A nanobody against a Lysinibacillus peptidylprolyl isomerase

The starting design is a nanobody that lays its CDR3 loop along strands of a Lysinibacillus peptidylprolyl isomerase, with CDR1 and CDR2 reaching nearby loops. All structures and binding effects here are computed rather than measured, and they may be mistaken.

Target sequence: MKKLLFFMFFTVFLFTACHSSTLSITEIEVVPDKVQKAMDEKSTLQLLNVVDQDVSYIVFRSKGTVTVDLETQNNTITIKLDVTNEQDNAIKQHVYKLTLEPHHDTIDIQINGKSTSIDLVTGI

Starting nanobody: QVQLQESGGGLVQAGGSLRLSCAASGRTRSFKVMGWFRQAPGKEREFVAAVRKRSGSTYYADSVKGRFTISRDNAKNTVFLQMNSLKPEDTAVYYCAGTIFGVRLTNERNWAYWGKGTQVTVSS

Predicted starting complex, target first:
């Protein structure tokens, strides 16, 4: 009886998880090989499209402490990068995994509230 | 693997017309924008036209407005460039391009996937 209820809960979760492909952004420490090979060391801000997996990666190089957030409005994704504590002189590489939804076709990346140009977009 | 294949290039006299095609193959459902760039000998690659697959919105370089028309067939993952009133200055290799996000459409560095190009030659 209890194991059957747990199985039904687990099945409902799996079904819901299969339908819960939502927009999200996460900093990753273990970078996939194909992303690593495609990184451009000259770029401050690079966007990598993985068209067959509904995933993109953002590579950002900055001094200080970086936090990330995202917002949406209509078809636009806004990625908010907030840089603080810049007295730390070491430039650090941040890699973010962006999981996509089908209807978004525009991205705006902001650094400390300012829309910032993407140096390079790469297909992988 | 994503592939973009151009066709329809060739030699034409000034005042003539050509229609270019670009077929996208592989898992290309996530392309939200497709377009055309061109590169004349000794010049940098320049934006020609783009179309958003979902809305059908079109964008043109000033040099081609009123002469060129971009269109799409989403069922076949194909875009077309109808080129009318061709001038010798339109002589170039024409490249098809695709990307997930329409960032700065006129900037070639913001397009993720590229075809190999098709030659268009306009004789005077």
């Amino acid at each position: 009886m209890k194991k059957l209820l747990f199985f039904m809960f687990f099945t409902v979760f799996l079904f819901t998880a299969c339908h819960s492909s939502t927009l999200s952004i996460t900093e990753i420490e273990v970078v996939p090989d194909k992303v690593q090979k495609a990184m451009d060391e000259k770029s401050t801000l690079q966007l990598l499209n993985v068209v067959d997996q509904d995933v993109s990666y953002i590579v950002f190089r900055s001094k200080g402490t970086v936090t990330v957030d995202l917002e949406t409005q209509n078809n636009t994704i806004t990625i908010k990068l907030d840089v603080t504590n810049e007295q730390d002189n070491a430039i650090k590489q941040h890699v973010y995994k962006l999981t996509l939804e089908p209807h978004h076709d525009t991205i705006d990346i902001q650094i400390n509230g300012k829309s910032t140009s993407i140096d390079l977009v790469t297909g992988i | 693997q994503v592939q973009l294949q151009e066709s329809g290039g060739g030699l034409v006299q000034a005042g003539g017309s050509l229609r270019l095609s670009c077929a996208a193959s592989g898992r290309t459902r996530s392309f939200k924008v497709m377009g055309w760039f061109r590169q004349a000998p000794g010049k940098e690659r320049e934006f020609v036209a783009a179309v958003r697959k979902r809305s059908g919105s079109t964008y043109y370089a000033d040099s081609v407005k009123g002469r060129f028309t971009i269109s799409r067939d989403n069922a076949k993952n194909t875009v077309f460039l109808q080129m009318n009133s061709l001038k010798p200055e339109d002589t170039a290799v024409y490249y098809c391009a695709g990307t997930i996000f329409g960032v700065r459409l006129t900037n070639e560095r913001n397009w993720a996937y590229w075809g190999k190009g098709t030659q268009v030659t306009v004789s005077s």

Numbering runs sequentially along each chain, without an antibody scheme, and residues belong to the nanobody unless marked as the target's. In CDR3, Phe101 sits among target Ile77, Leu100 and Ile107, while Gly102, Arg109 and Ala112 pair backbone to backbone with target Asp105, Val121 and Gly123, respectively. Phe31 and Tyr113 rest against target Val51, and Arg52 forms a salt bridge with target Asp105. Each mutant is built from and compared with the incumbent, the best design so far.

1. What's the likely effect of histidine in place of Arg52 and serine in place of Gly102? Likely a loss in binding. In CDR2, the salt bridge to target Asp105 gives way to a glancing touch. Ser102 keeps the backbone bond and adds contact with target Thr106. The lost charge pair is a plausible cause, though the two mutations are not separated.

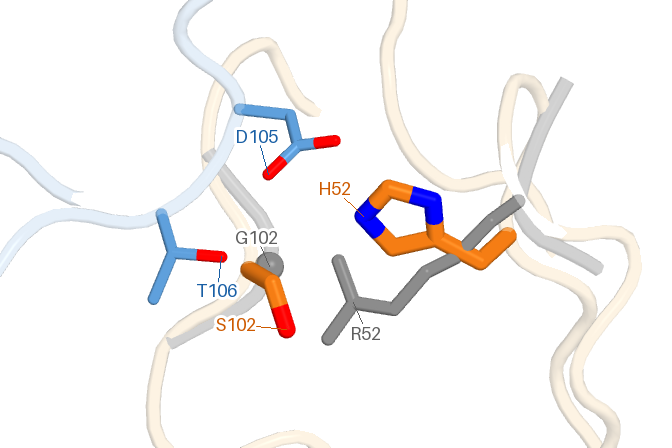
His52 and Ser102 near target Asp105 and Thr106, with old side chains gray, new ones orange and target residues blue. Dashes in these pictures mark polar contacts in a single prediction; some don't hold up in repeat predictions, and the text doesn't count them.

2. Estimate whether serine in place of Arg52, valine in place of Ile100 and serine in place of Arg104 improve, impair or maintain binding. They likely impair it greatly. The old residues engage target Asp105, Asn49 and Ser117, respectively, but the mutant cannot be placed reliably. Losing two long, charged side chains may matter, although no single mutation can be blamed.

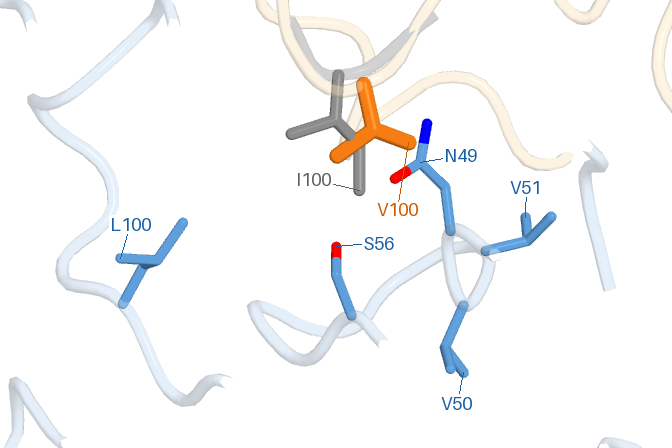
Valine in place of Ile100, near target Asn49, Val51 and Leu100.

3. Is binding to the target worse or better with glutamate in place of Gly102? Worse, by prediction. The backbone bond to target Asp105 survives, but Thr99 and Ile100 lose their hydrogen bonds to target Asn49, and Ala112 loses its contact there. An acidic side chain beside an aspartate, replacing flexible glycine, may shift the loop.

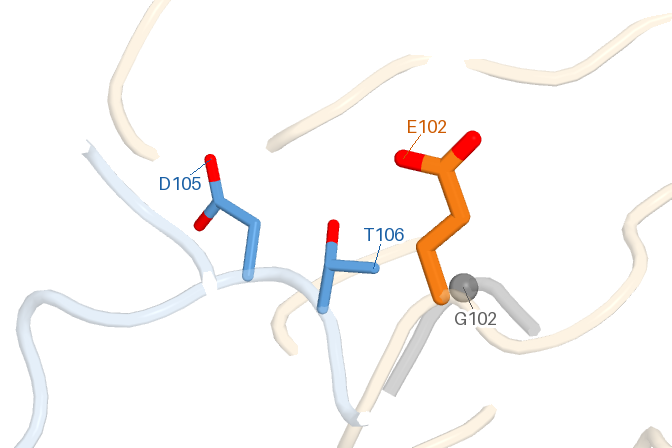
Glutamate in place of Gly102, beside target Asp105 and Thr106.

4. Are valine in place of Ile100, phenylalanine in place of Asn110 and methionine in place of Tyr113 harmful or helpful to the complex? Predicted to be very harmful. In the incumbent, the Asn110 and Tyr113 side chains hydrogen-bond to the target's backbone, a role their nonpolar replacements are unlikely to fill. No dependable arrangement emerges for the mutant, so that explanation remains an inference.

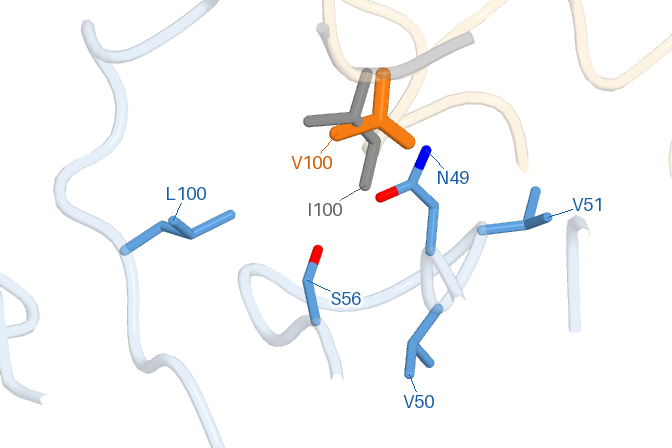
Valine in place of Ile100, with target Asn49, Val51, Ser56 and Leu100.

5. What's the likely effect of proline in place of Phe31, tyrosine in place of Arg109 and serine in place of Tyr113? Likely a large loss in binding. Both aromatic rings against target Val51 are removed, along with the arginine that bonds to the backbone of target Asp119. The mutant's position is uncertain, and any of these changes could contribute.

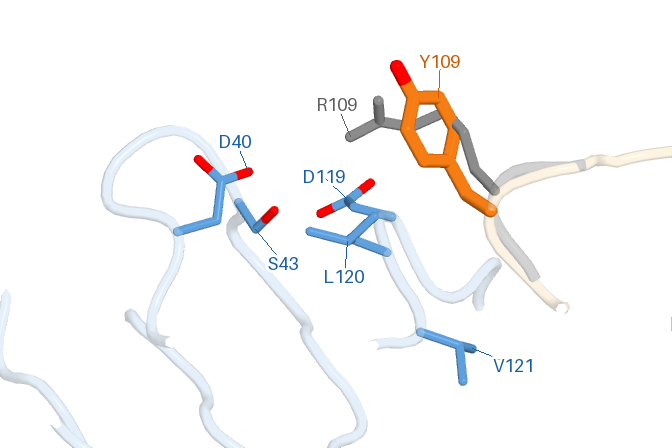
Tyrosine in place of Arg109, overlaid on the incumbent's pose near target Asp119, Leu120 and Val121.

6. Estimate whether valines in place of Thr99 and Ile100 improve, impair or maintain binding. They likely improve it, and this mutant becomes the incumbent. Val99 gives up threonine's hydrogen bond and only grazes target Asn49 and Val121. Val100 keeps its backbone bond to target Asn49 but no longer reaches target Val51 or Leu100, while Phe101 gains contact with target Leu98. The pair may let that ring settle deeper.

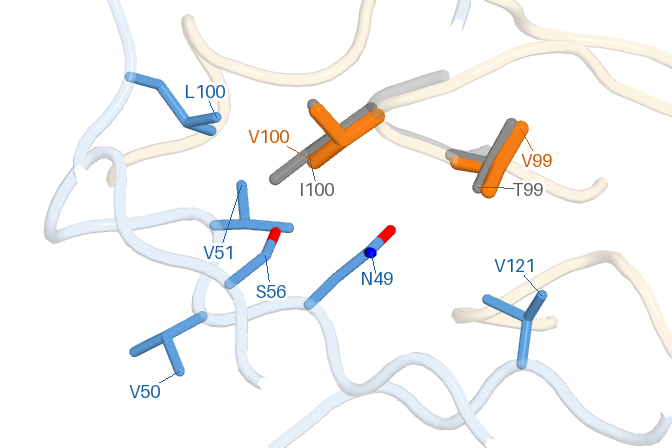
Valines in place of Thr99 and Ile100, near target Asn49, Val51, Leu100 and Val121.

7. Is binding worse or better with tyrosine in place of Arg52? It is expected to be worse. In this incumbent, Arg52 hydrogen-bonds to target Thr106, whereas tyrosine simply leans against target Asp105. Contacts gained by Phe101, Val103 and Arg104 do not compensate, suggesting that this acidic spot prefers a long, positively charged donor.

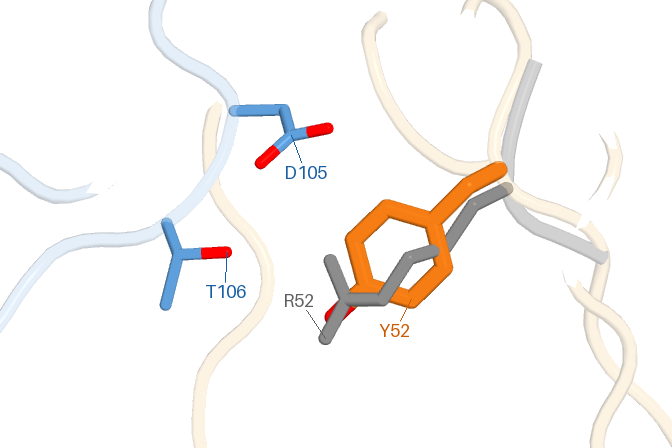
Tyrosine in place of Arg52, beside target Asp105 and Thr106.

8. Are leucine in place of Arg29, lysine in place of Arg54 and alanine in place of Phe101 harmful or helpful to the complex? Very harmful, as modelled. Leucine cannot reproduce the salt bridge from Arg29 to target Asp54, and alanine cannot fill the ring's hydrophobic pocket. Lysine is a milder change, at a position touching target His103. With no trustworthy model of the complex, the share of each is unknown.

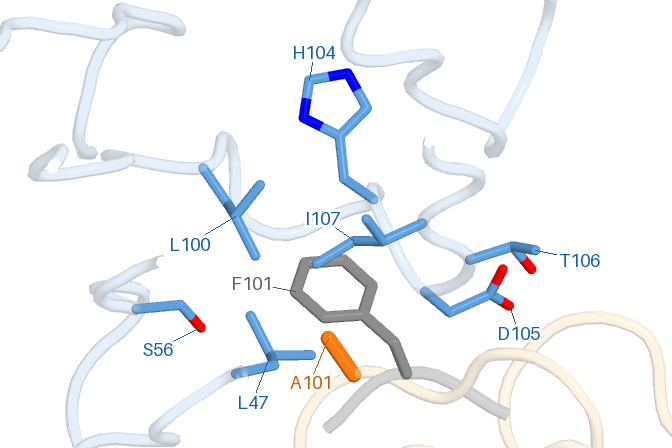
Alanine in place of Phe101, among target Leu47, Leu100 and Ile107.

9. What's the likely effect of arginines in place of Val99 and Phe101, with aspartate in place of Tyr113? Likely a large loss in binding. Charges replace the ring in the pocket, the ring against target Val51 and a lightly engaged valine. The mutant finds no convincing fit, perhaps because burying charges against nonpolar surface is costly.

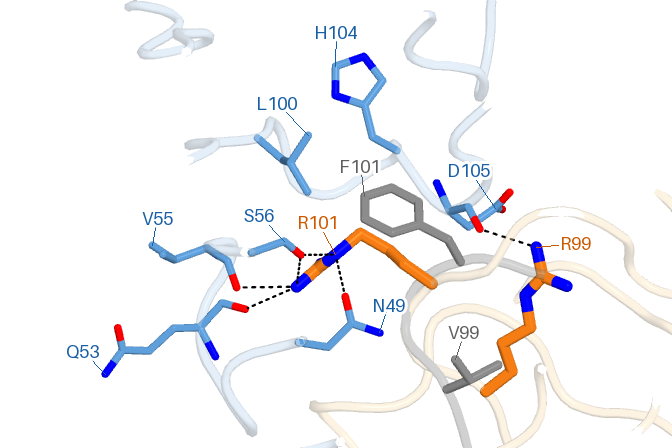
Arginines in place of Val99 and Phe101, near target Asn49, Leu100 and Asp105.

10. Estimate whether asparagine in place of Phe101 improves, impairs or maintains binding. It likely impairs it severely. Phenylalanine nestles among target Ile77, Leu98, Leu100 and Ile107, and with small, polar asparagine there the nanobody has no reliable placement. This mutation stands alone, so it is the clearest sign that the pocket needs hydrophobic bulk.

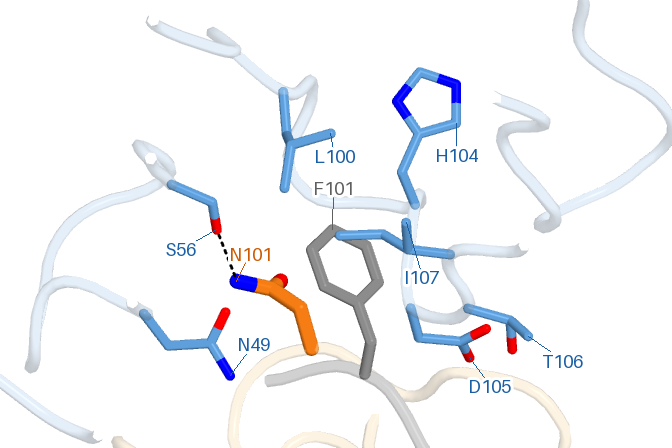
Asparagine in place of Phe101, near target Leu100, His104 and Ile107.

11. Is binding worse or better with tyrosine in place of Arg27? The prediction is worse. Both side chains lie against target Asp52 from CDR1, so the contacts do not explain the difference. Arginine's general attraction to this acidic patch may be what is lost.

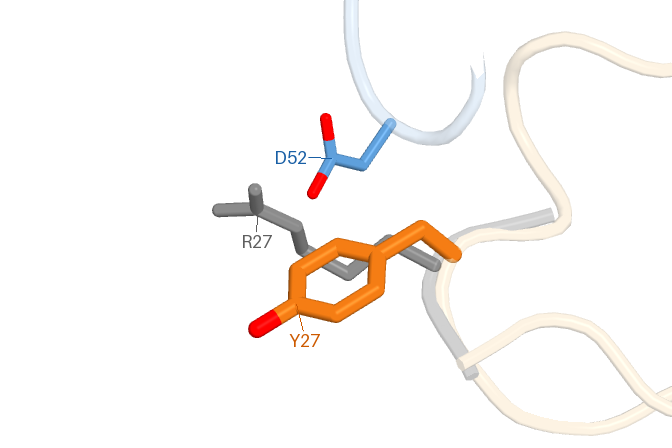
Tyrosine in place of Arg27, beside target Asp52.

12. Is asparagine in place of Arg52 harmful or helpful to the complex? Computed to be very harmful. Arginine hydrogen-bonds to target Thr106, while the mutant's contacts cannot be assigned with confidence. Asparagine can also donate hydrogen bonds, so reach and charge probably matter, consistent with the tyrosine result.

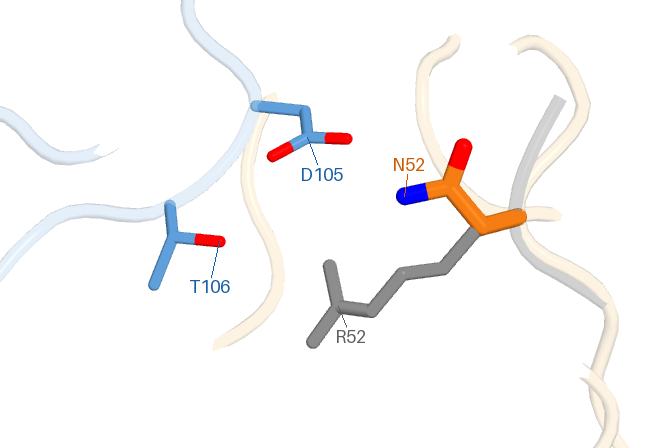
Asparagine in place of Arg52, overlaid on the incumbent's pose beside target Asp105 and Thr106.

13. What's the likely effect of tyrosine in place of Arg29? Likely a loss in binding. The salt bridge from CDR1 to target Asp54 disappears, and tyrosine finds no lasting partner. A neutral ring seems a poor substitute for the charge pair.

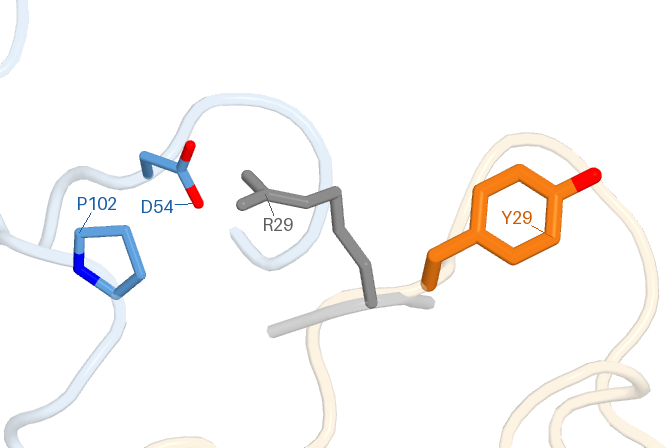
Tyrosine in place of Arg29, with target Asp54 and Pro102.

14. Estimate whether leucine in place of Gly102, asparagine in place of Arg109 and glutamate in place of Asn110 improve, impair or maintain binding. They likely impair it greatly. Positions 102 and 109 keep their backbone pairing, but the side-chain bonds to the backbone of target Ile118 and Asp119 vanish. Elsewhere, Arg29 loses its salt bridge, Phe101 its contact with target Leu98, and Ala112 its bond to target Gly123. Together the mutations appear to loosen the wider interface.

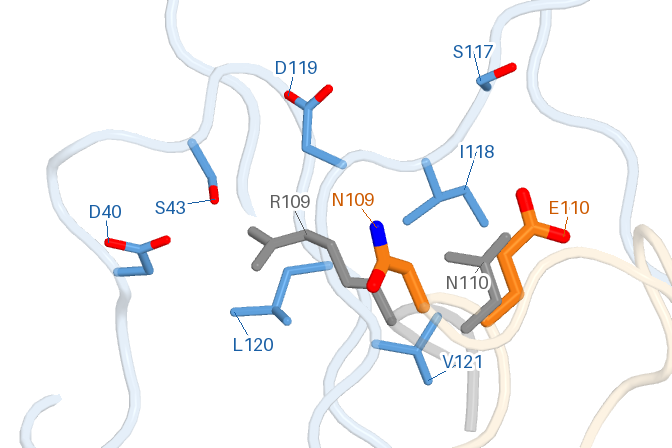
Asparagine in place of Arg109 and glutamate in place of Asn110, near target Ile118, Asp119 and Val121.

15. Is binding worse or better with histidine in place of Asn110? It is predicted to be better, and His110 is carried forward. Like asparagine, histidine bonds to the backbone of target Ile118 and touches target Val121. Val2, Val100 and Phe101 gain contacts with target Asp52, Leu100 and His104, respectively, while Ser30 and Val103 lose some. The ring may adjust how the loop sits, but the contacts give no clear reason.

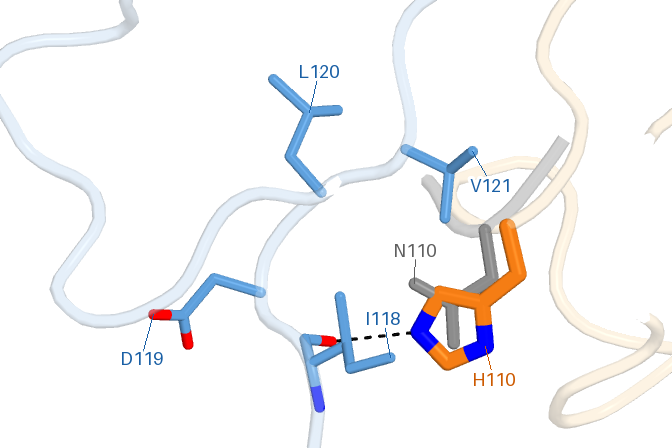
Histidine in place of Asn110, beside target Ile118 and Val121.

16. Are isoleucines in place of Phe31 and Val33, with leucine in place of Lys53, harmful or helpful to the complex? Helpful, as modelled, and all three are kept. Like their predecessors, Ile31 meets target Val51, Ile33 brushes target Asp105, and Leu53 in CDR2 has no consistent contact. Ser30 regains target Val51 and Tyr113 settles against target Asn49, while Val2 leaves target Asp52. The benefit may be indirect, and no one mutation can be credited.

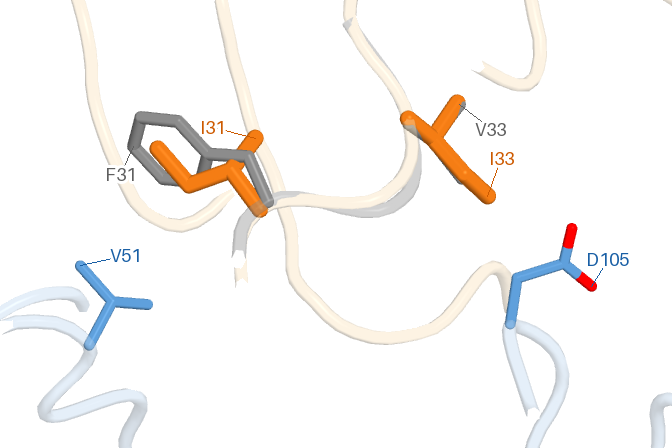
Isoleucines in place of Phe31 and Val33, near target Val51 and Asp105.

The best design overall is mutant 16, which carries Ile31, Ile33, Leu53, Val99, Val100 and His110. Its interface is modelled with confidence, and it is predicted to bind far better than the start.

Final nanobody: QVQLQESGGGLVQAGGSLRLSCAASGRTRSIKIMGWFRQAPGKEREFVAAVRLRSGSTYYADSVKGRFTISRDNAKNTVFLQMNSLKPEDTAVYYCAGVVFGVRLTNERHWAYWGKGTQVTVSS

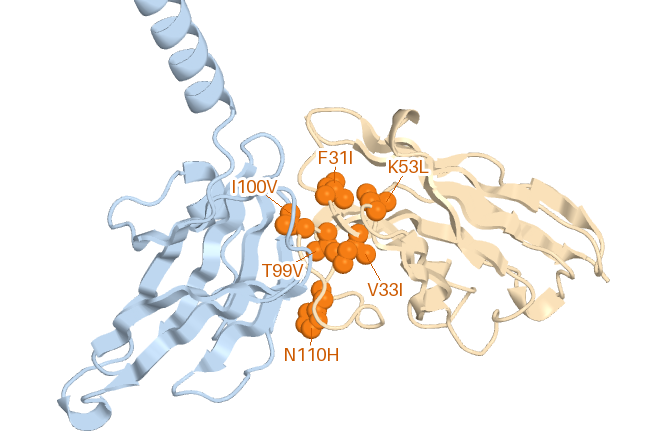
The final complex, with the target pale blue, the nanobody pale orange and side chains that differ from the start as orange spheres.

The predictions favor a binder that fills the target's hydrophobic pocket with a large nonpolar side chain, here Phe101, and holds the neighboring strands through backbone bonds from positions 100, 102, 109 and 112. They favor glycine at 102, valines together at 99 and 100, and a hydrogen-bond donor at 110, where histidine outperforms asparagine. Arginines at 27, 29 and 52 suit target Asp52, Asp54 and Asp105. Arg109 and Tyr113 bond to the target's backbone and look worth keeping, though they are changed only in combinations. The predictions argue against a small or polar residue in the pocket, a bulky or acidic one at 102, and neutral replacements for the arginines facing those aspartates.